# Side-chain swaps in a minibinder against a rubrerythrin-domain protein

The starting design is a helical minibinder of 67 residues that lays two of its helices against a helical face of the target, a rubrerythrin diiron-binding domain-containing protein from a Thermoprotei archaeon. All structures and effects on binding described here are computed predictions, not measurements.

Target sequence: MPHTIADILKAAIGLEKKMSEFYRKFAEVVPAHRVLLLRFSSDEIRHAEILTQLIEEAGSAILNQPAPRAVEEALSRAREDGHRLVRVVDSLRRGGRVEREVLYQVMIANEECSMEFYRALHGSLSPEGKRALLKILEEEYEHLEAARRLRTRIQGL

Starting binder: SSPLFRALLIRELENDVPADIFRETIEAFVDALIRAEADGGLSEGEIEEKAARAGNRVLNAYLRRAR

Co-folded model of the target and the binder:
């Protein structure tokens, strides 16, 4: 059964919440960046709230439309990248050790995949929804930029 | 947030650029940003402008081909 726009937005909410948990756990194991990572966790929760509001405010005609093929493909890629995210979060919950390089790789991969997903979704939304996604994209970029900077410092050692 | 990055995003979304170009422009922007910061001696504005030129160069090349 192909996804509706509502299904896509609900999946996005789930992905944002998982990223929020990832950042919270990441902050616990890298105290030097705790304030930054907790802020990113809060950003992901706010994105989930924005998406929830888009669902509540959109009409049923929009929400029931089948998702375009490009959006379905982007969701499939986001879910594939999400498997590693889930495994890393589960390991951190259990007190397992995860190398910092893996944490940055997961951060970068998921932020990039999230941006590509929101790019694909953007055209399916109202002007108000487009504006909301632009704000999310800007914040996802800030997360990606930070991850790349932090990873560069580690590799330079 | 970065006004020049926001401008790049708006151009990409308005032109419905394909996923590979979207990824390439963002990568070019971020890589140039990090390189300019590492070089030192530049203001935040100068660093962002270098990043924007790199990202927009990729986008502009695509748009010329797509005409």
């Amino acid at each position: 059964m192909p996804h509706t726009i509502a299904d896509i937005l609900k999946a996005a909410i789930g992905l944002e919440k998982k990223m929020s948990e990832f950042y919270r756990k990441f902050a616990e194991v890298v105290p030097a960046h705790r304030v930054l990572l907790l802020r990113f966790s809060s950003d992901e929760i706010r994105h989930a709230e924005i998406l929830t509001q888009l669902i509540e405010e959109a009409g049923s005609a929009i929400l029931n439309q089948p998702a375009p093929r490009a959006v379905e493909e982007a969701l499939s890629r986001a879910r594939e990248d999400g498997h590693r995210l889930v495994r890393v979060v589960d390991s951190l919950r259990r007190g397992g050790r995860v190398e910092r390089e893996v944490l940055y790789q997961v951060m970068i991969a998921n932020e990039e995949c999230s941006m590509e997903f929101y790019r694909a979704l953007h055209g399916s939304l109202s002007p108000e929804g487009k504006r909301a996604l632009l704000k999310i994209l800007e914040e996802e970029y800030e997360h990606l930029e930070a991850a790349r900077r932090l990873r560069t410092r580690i590799q330079g050692l | 947030s970065s006004p020049l990055f926001r401008a790049l995003l708006i151009r990409e979304l308005e032109n419905d650029v394909p996923a590979d170009i979207f990824r390439e422009t963002i990568e070019a922007f971020v890589d140039a940003l990090i390189r300019a910061e590492a070089d030192g001696g530049l203001s935040e504005g100068e660093i962002e402008e270098k990043a924007a030129r790199a990202g927009n160069r990729v986008l502009n090349a695509y748009l010329r081909r797509a005409r």

On binder helix 1, F5 rests against target M115 and Y141, while R6, L9 and I10 together cover target L134, L137 and E138. Binder L13 meets target R119 and H122. Helix 2 places F22, I26, F29 and V30 across the region around target M115 and Y141, then runs on toward target R148 and R149, which form salt bridges with binder D31 and E37, respectively.

Each mutant is built from, and compared with, the best design so far, called the incumbent.

## I34M

Applied to the starting design, I34M is predicted to disfavor binding. I34, on helix 2, lies against target R148 and R149, whereas the mutant cannot be placed reliably. A compact, branched isoleucine may suit the aliphatic stems of these arginines better than a flexible methionine. I34 stays.

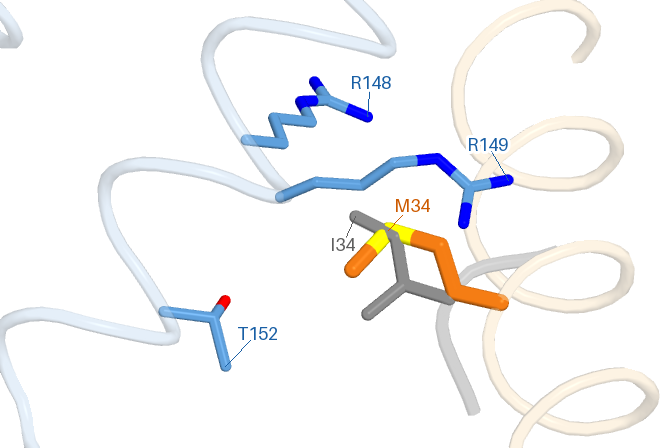
Binder swap I34M beside target R148, R149 and T152, with the old side chain in gray, the new one in orange and target residues in blue. Here and below, any dashes link polar atoms that lie close in one sampled model; a bond that most other predictions lack is treated as absent in the text.

## L13I

The L13I mutant's predicted affinity for the target falls sharply. L13, on helix 1, contacts target R119 and H122; with isoleucine, no dependable binding geometry emerges. The two residues are isomers, so the likely difficulty is shape, as isoleucine branches closer to the backbone. The swap is dropped.

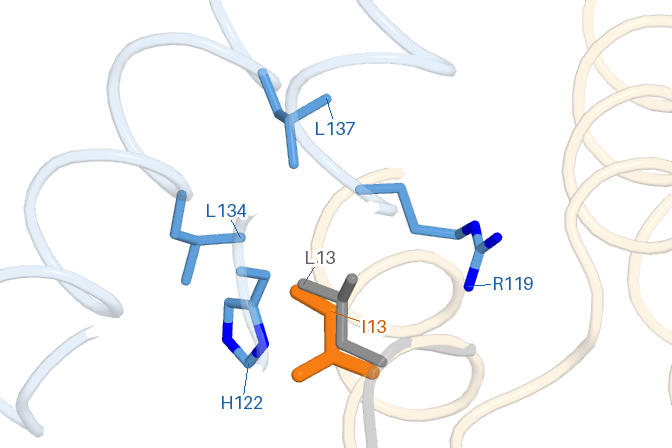
Binder swap L13I with target R119, H122, L134 and L137.

## L9F and E27T

The L9F/E27T mutant should bind far less tightly than the incumbent, by prediction. Binder L9 nestles among target L134, L137 and E138, while E27, on helix 2, sits near the like-charged target E112. The mutant's placement is uncertain. Phenylalanine may crowd the site and outweigh any relief of repulsion by threonine, but the two effects cannot be separated. Neither swap is kept.

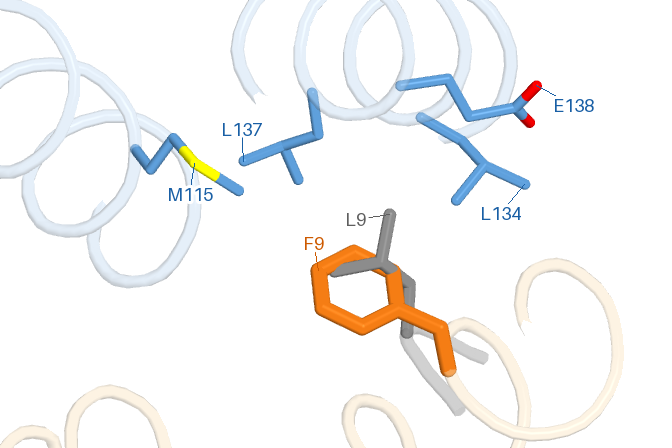
Binder swap L9F, with the mutant laid onto the earlier design's pose, beside target M115, L134, L137 and E138.

## V30S

With V30S, the binder is expected to bind more tightly. V30, on helix 2, touches target Y141 and R148. Serine keeps both contacts and adds a hydrogen bond to R148, and binder I26 now also reaches Y141. A small hydroxyl-bearing side chain plausibly suits this border between aromatic and charged surface, and may let the helix settle closer. This mutant becomes the incumbent.

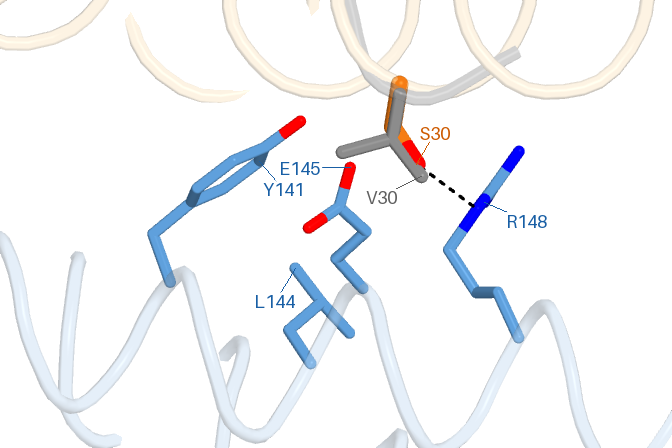
Binder swap V30S with target Y141, L144, E145 and R148.

## S1R

All told, the S1R mutant is modelled as binding more weakly. In the incumbent, the N-terminal S1 hydrogen-bonds to target E138 and lies against E142, to which it also makes a backbone hydrogen bond. Arginine replaces these contacts with a salt bridge to E142. An exposed, mobile ion pair may be worth less than the short-range bonds it displaces. S1 is retained.

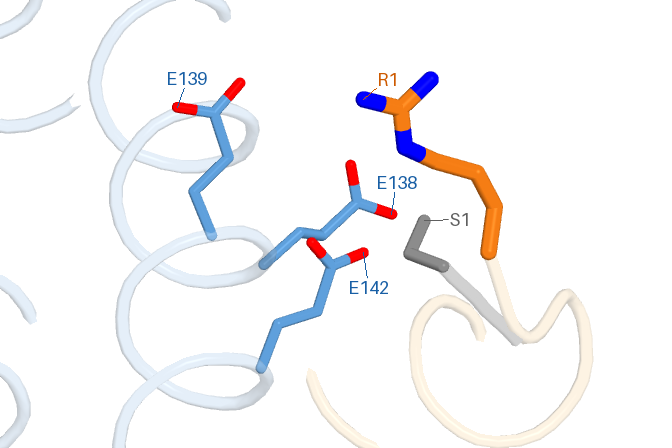
Binder swap S1R with target E138, E139 and E142.

## L9A

The computed verdict on L9A is strongly affinity-reducing. Alanine removes most of the side chain that fits against target L134, L137 and E138, and the mutant has no well-defined position on the target. Since this swap is made alone, it suggests that the nonpolar bulk of L9 anchors helix 1. The incumbent stands.

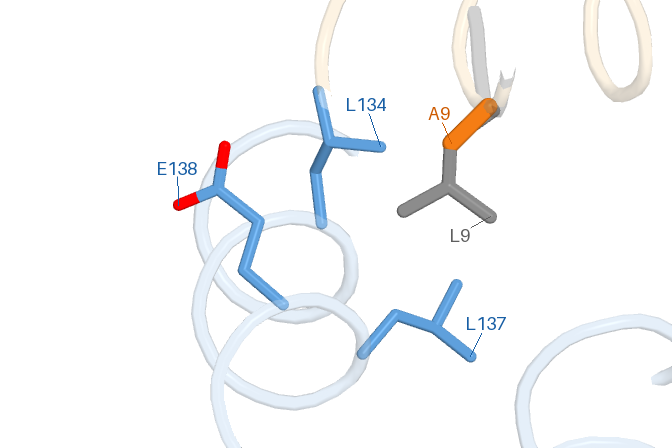
Binder swap L9A with target L134, L137 and E138.

## L13F

Applied to the incumbent, L13F is predicted to disfavor binding heavily. Binder L13 at this stage contacts target R119, H122 and L137. Phenylalanine keeps H122 and L137, adds L134 and a backbone hydrogen bond to H122, and loses R119. These contacts do not readily explain so large a drop, though losing R119 or accommodating the ring may be costly. Leucine stays.

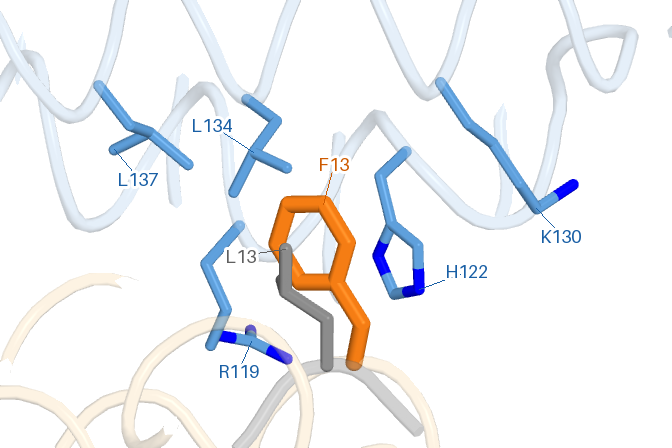
Binder swap L13F with target R119, H122, K130, L134 and L137.

## S1R and I10Y

The modelled affinity of the S1R/I10Y mutant decreases greatly. In the incumbent, S1 bonds to target E138 and E142, and I10, on helix 1, leans on target L134; the mutant's contacts cannot be assigned with confidence. S1R alone carries a smaller penalty, which suggests that the bulky tyrosine adds to the loss. Both swaps are discarded.

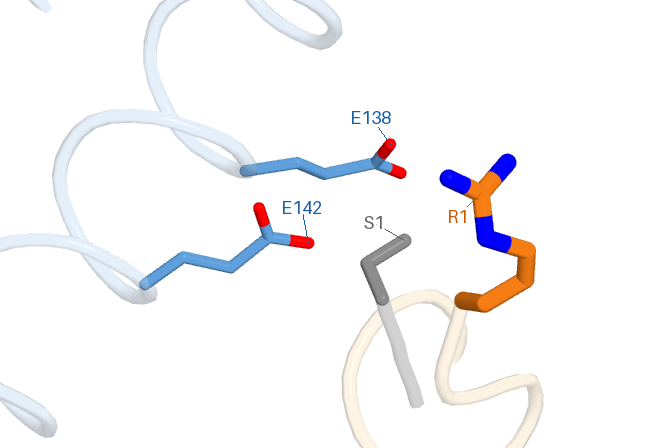
Binder swap S1R with target E138 and E142.

## E37D

The E37D mutant is expected to bind much less tightly than the incumbent. E37, on helix 2, forms a salt bridge with target R149, and the mutant yields no trustworthy arrangement of the complex. Aspartate keeps the charge but is a methylene shorter and less favorable in helices, so either reach or helix stability could be responsible. E37 is kept.

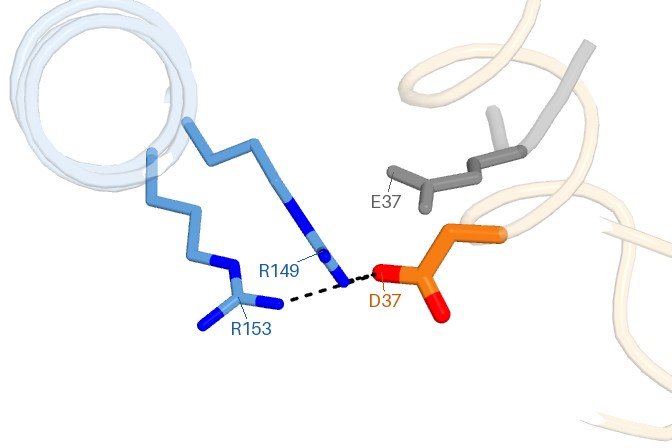
Binder swap E37D with target R149 and R153.

## S1A and I26M

With S1A and I26M, the binder is predicted to hold the target far less tightly. A1 touches target E138 and keeps the backbone hydrogen bond to E142, but loses serine's hydrogen bond to E138. M26, on helix 2, retains target M115 and gives up Y141. Elsewhere, binder E27 gains a salt bridge with target R148, while binder L33 leaves target E145. Helix 2 may have shifted, though neither swap can be blamed alone. Neither is carried forward.

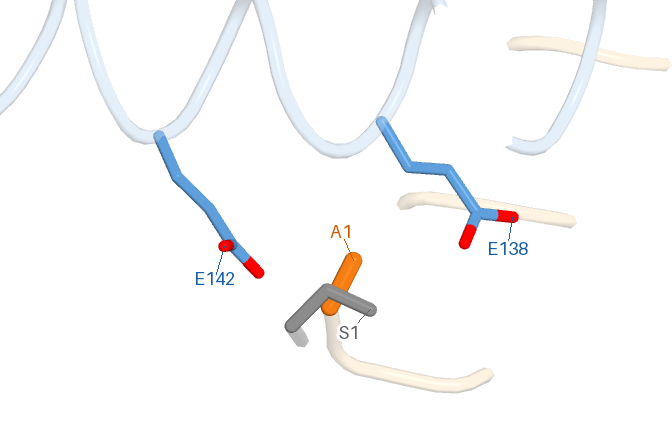
Binder swap S1A with target E138 and E142.

## S1N and E37D

Overall, the S1N/E37D mutant is computed to bind much more weakly. The swaps alter the binder's polar links to target E138 and E142 and to target R149, and the resulting binding mode is unresolved. E37D is very costly on its own, so little can be inferred about asparagine at position 1. The incumbent is unchanged.

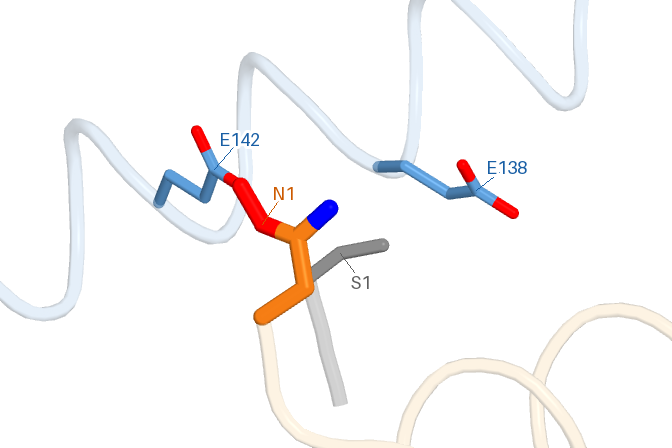
Binder swap S1N with target E138 and E142.

## F5I and L33V

The prediction for F5I with L33V is affinity-enhancing. I5, on helix 1, contacts target Y141 as F5 does in the incumbent, and V33, on helix 2, preserves the contact of L33 with target E145. The unchanged partners leave the gain unexplained. Smaller nonpolar side chains may allow a closer fit, but neither swap is tested alone. Both join V30S in the new incumbent.

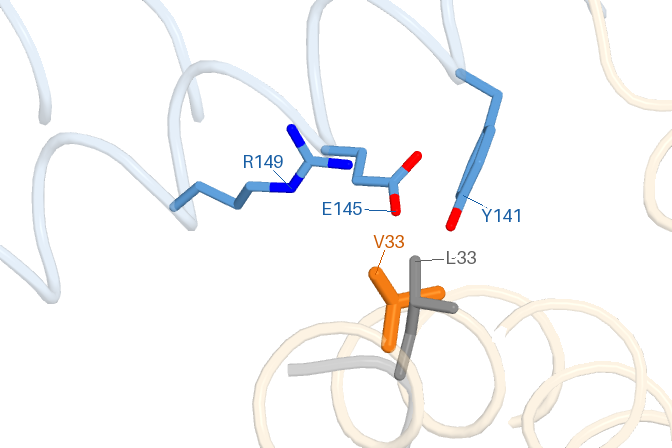
Binder swap L33V with target Y141, E145 and R149.

## L13R and F22M

Introduced into the incumbent, L13R and F22M strongly disfavor predicted binding. Binder L13 sits against target R119, H122 and L137, and F22, on helix 2, covers target M115, E116 and R119. The mutant finds no convincing fit. Arginine would bring positive charge close to R119, and methionine would remove a broad aromatic surface; either could contribute. The pair is dropped.

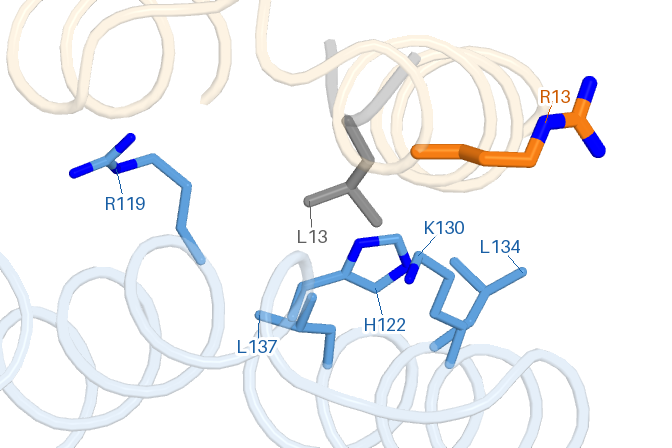
Binder swap L13R, with the mutant laid onto the earlier design's pose, beside target R119, H122, K130, L134 and L137.

## A7R

The A7R mutant's predicted affinity for the target increases. Position 7, on helix 1, makes no persistent target contact as either alanine or arginine. Farther away, binder I34 regains a contact with target R149 that had lapsed since the starting design. The benefit is presumably indirect, perhaps through the binder's charge or conformation, and local contacts do not account for it. A7R is carried forward.

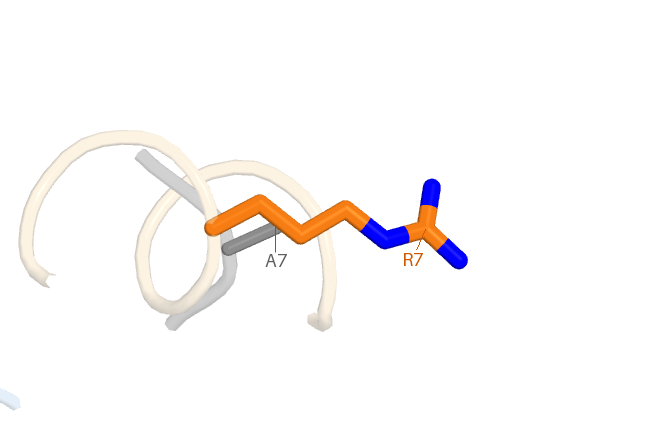
Binder swap A7R, with no target residue near enough to be drawn.

## V17Q

The V17Q mutant should, as modelled, bind far less tightly than the incumbent. V17 lies in the loop between helices 1 and 2 and makes a backbone hydrogen bond to target R119. With glutamine, the binder's position is no longer clear. A backbone bond does not itself require valine, so the side chain may instead help to shape the loop. V17 stays.

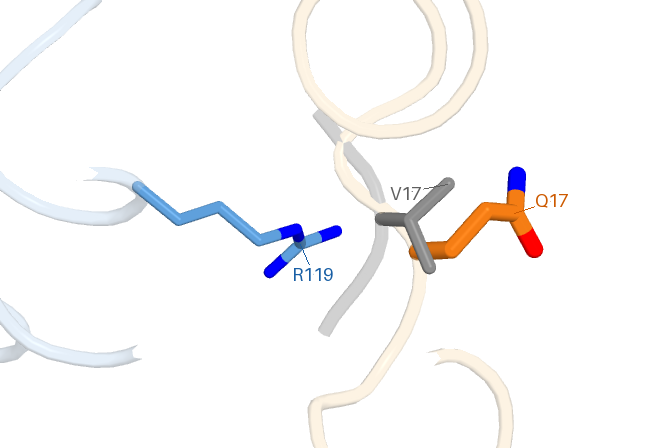
Binder swap V17Q with target R119.

## V17I and F29H

With V17I and F29H, the binder is expected to bind much less tightly. The incumbent's V17 bonds through the backbone to target R119, and F29, on helix 2, rests against target Y141. The mutant's interface is too uncertain to describe. The more polar histidine may be a poorer partner for Y141, or isoleucine may disturb the loop. Neither swap is adopted.

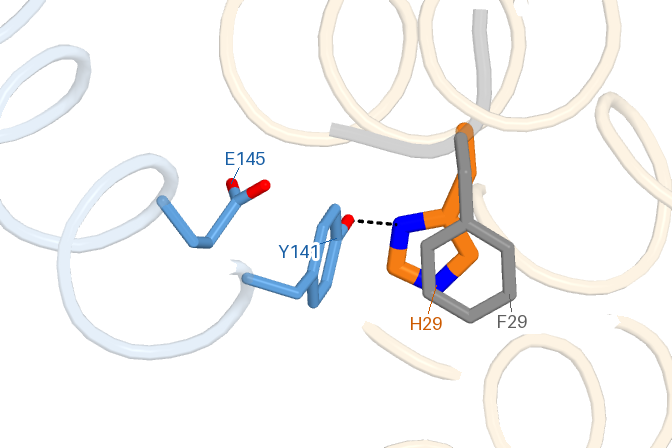
Binder swap F29H with target Y141 and E145.

## The combined design: F5I, A7R, V30S and L33V

The best design overall carries these four swaps. It is predicted to bind far better than the starting design, and its interface is modelled with confidence.

Final binder: SSPLIRRLLIRELENDVPADIFRETIEAFSDAVIRAEADGGLSEGEIEEKAARAGNRVLNAYLRRAR

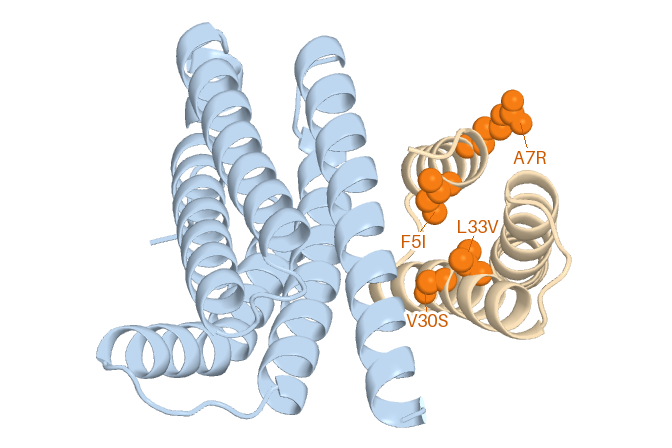
The whole final complex, with the target in pale blue, the binder in pale orange and the side chains that differ from the start as orange spheres.

## What this target wants from a binder

The predictions favor a closely fitted nonpolar core with polar contacts at its edges. On helix 1, they favor leucine at position 9, against target L134 and L137, and at position 13, against target R119 and H122. Binder F22, I26 and F29 cover target M115 and Y141, although each is varied only alongside another swap. The smaller I5 and V33 are favored as a pair.

Near target R148 and R149, the preferred side chains are a small hydrogen-bonding serine at binder position 30, isoleucine at 34 and glutamate at 37. Salt bridges from binder R23 to target E116 and from binder D31 to target R148 persist but are untested. Serine at position 1, valine at 17 and a non-contacting arginine at 7 are also preferred.

The predictions argue against trimming L9 to alanine, reshaping or enlarging L13, shortening E37, and placing arginine at position 1, glutamine at 17 or methionine at 34. Preserving charge or hydrophobicity is not enough on this surface, where side-chain length and branching also appear to matter.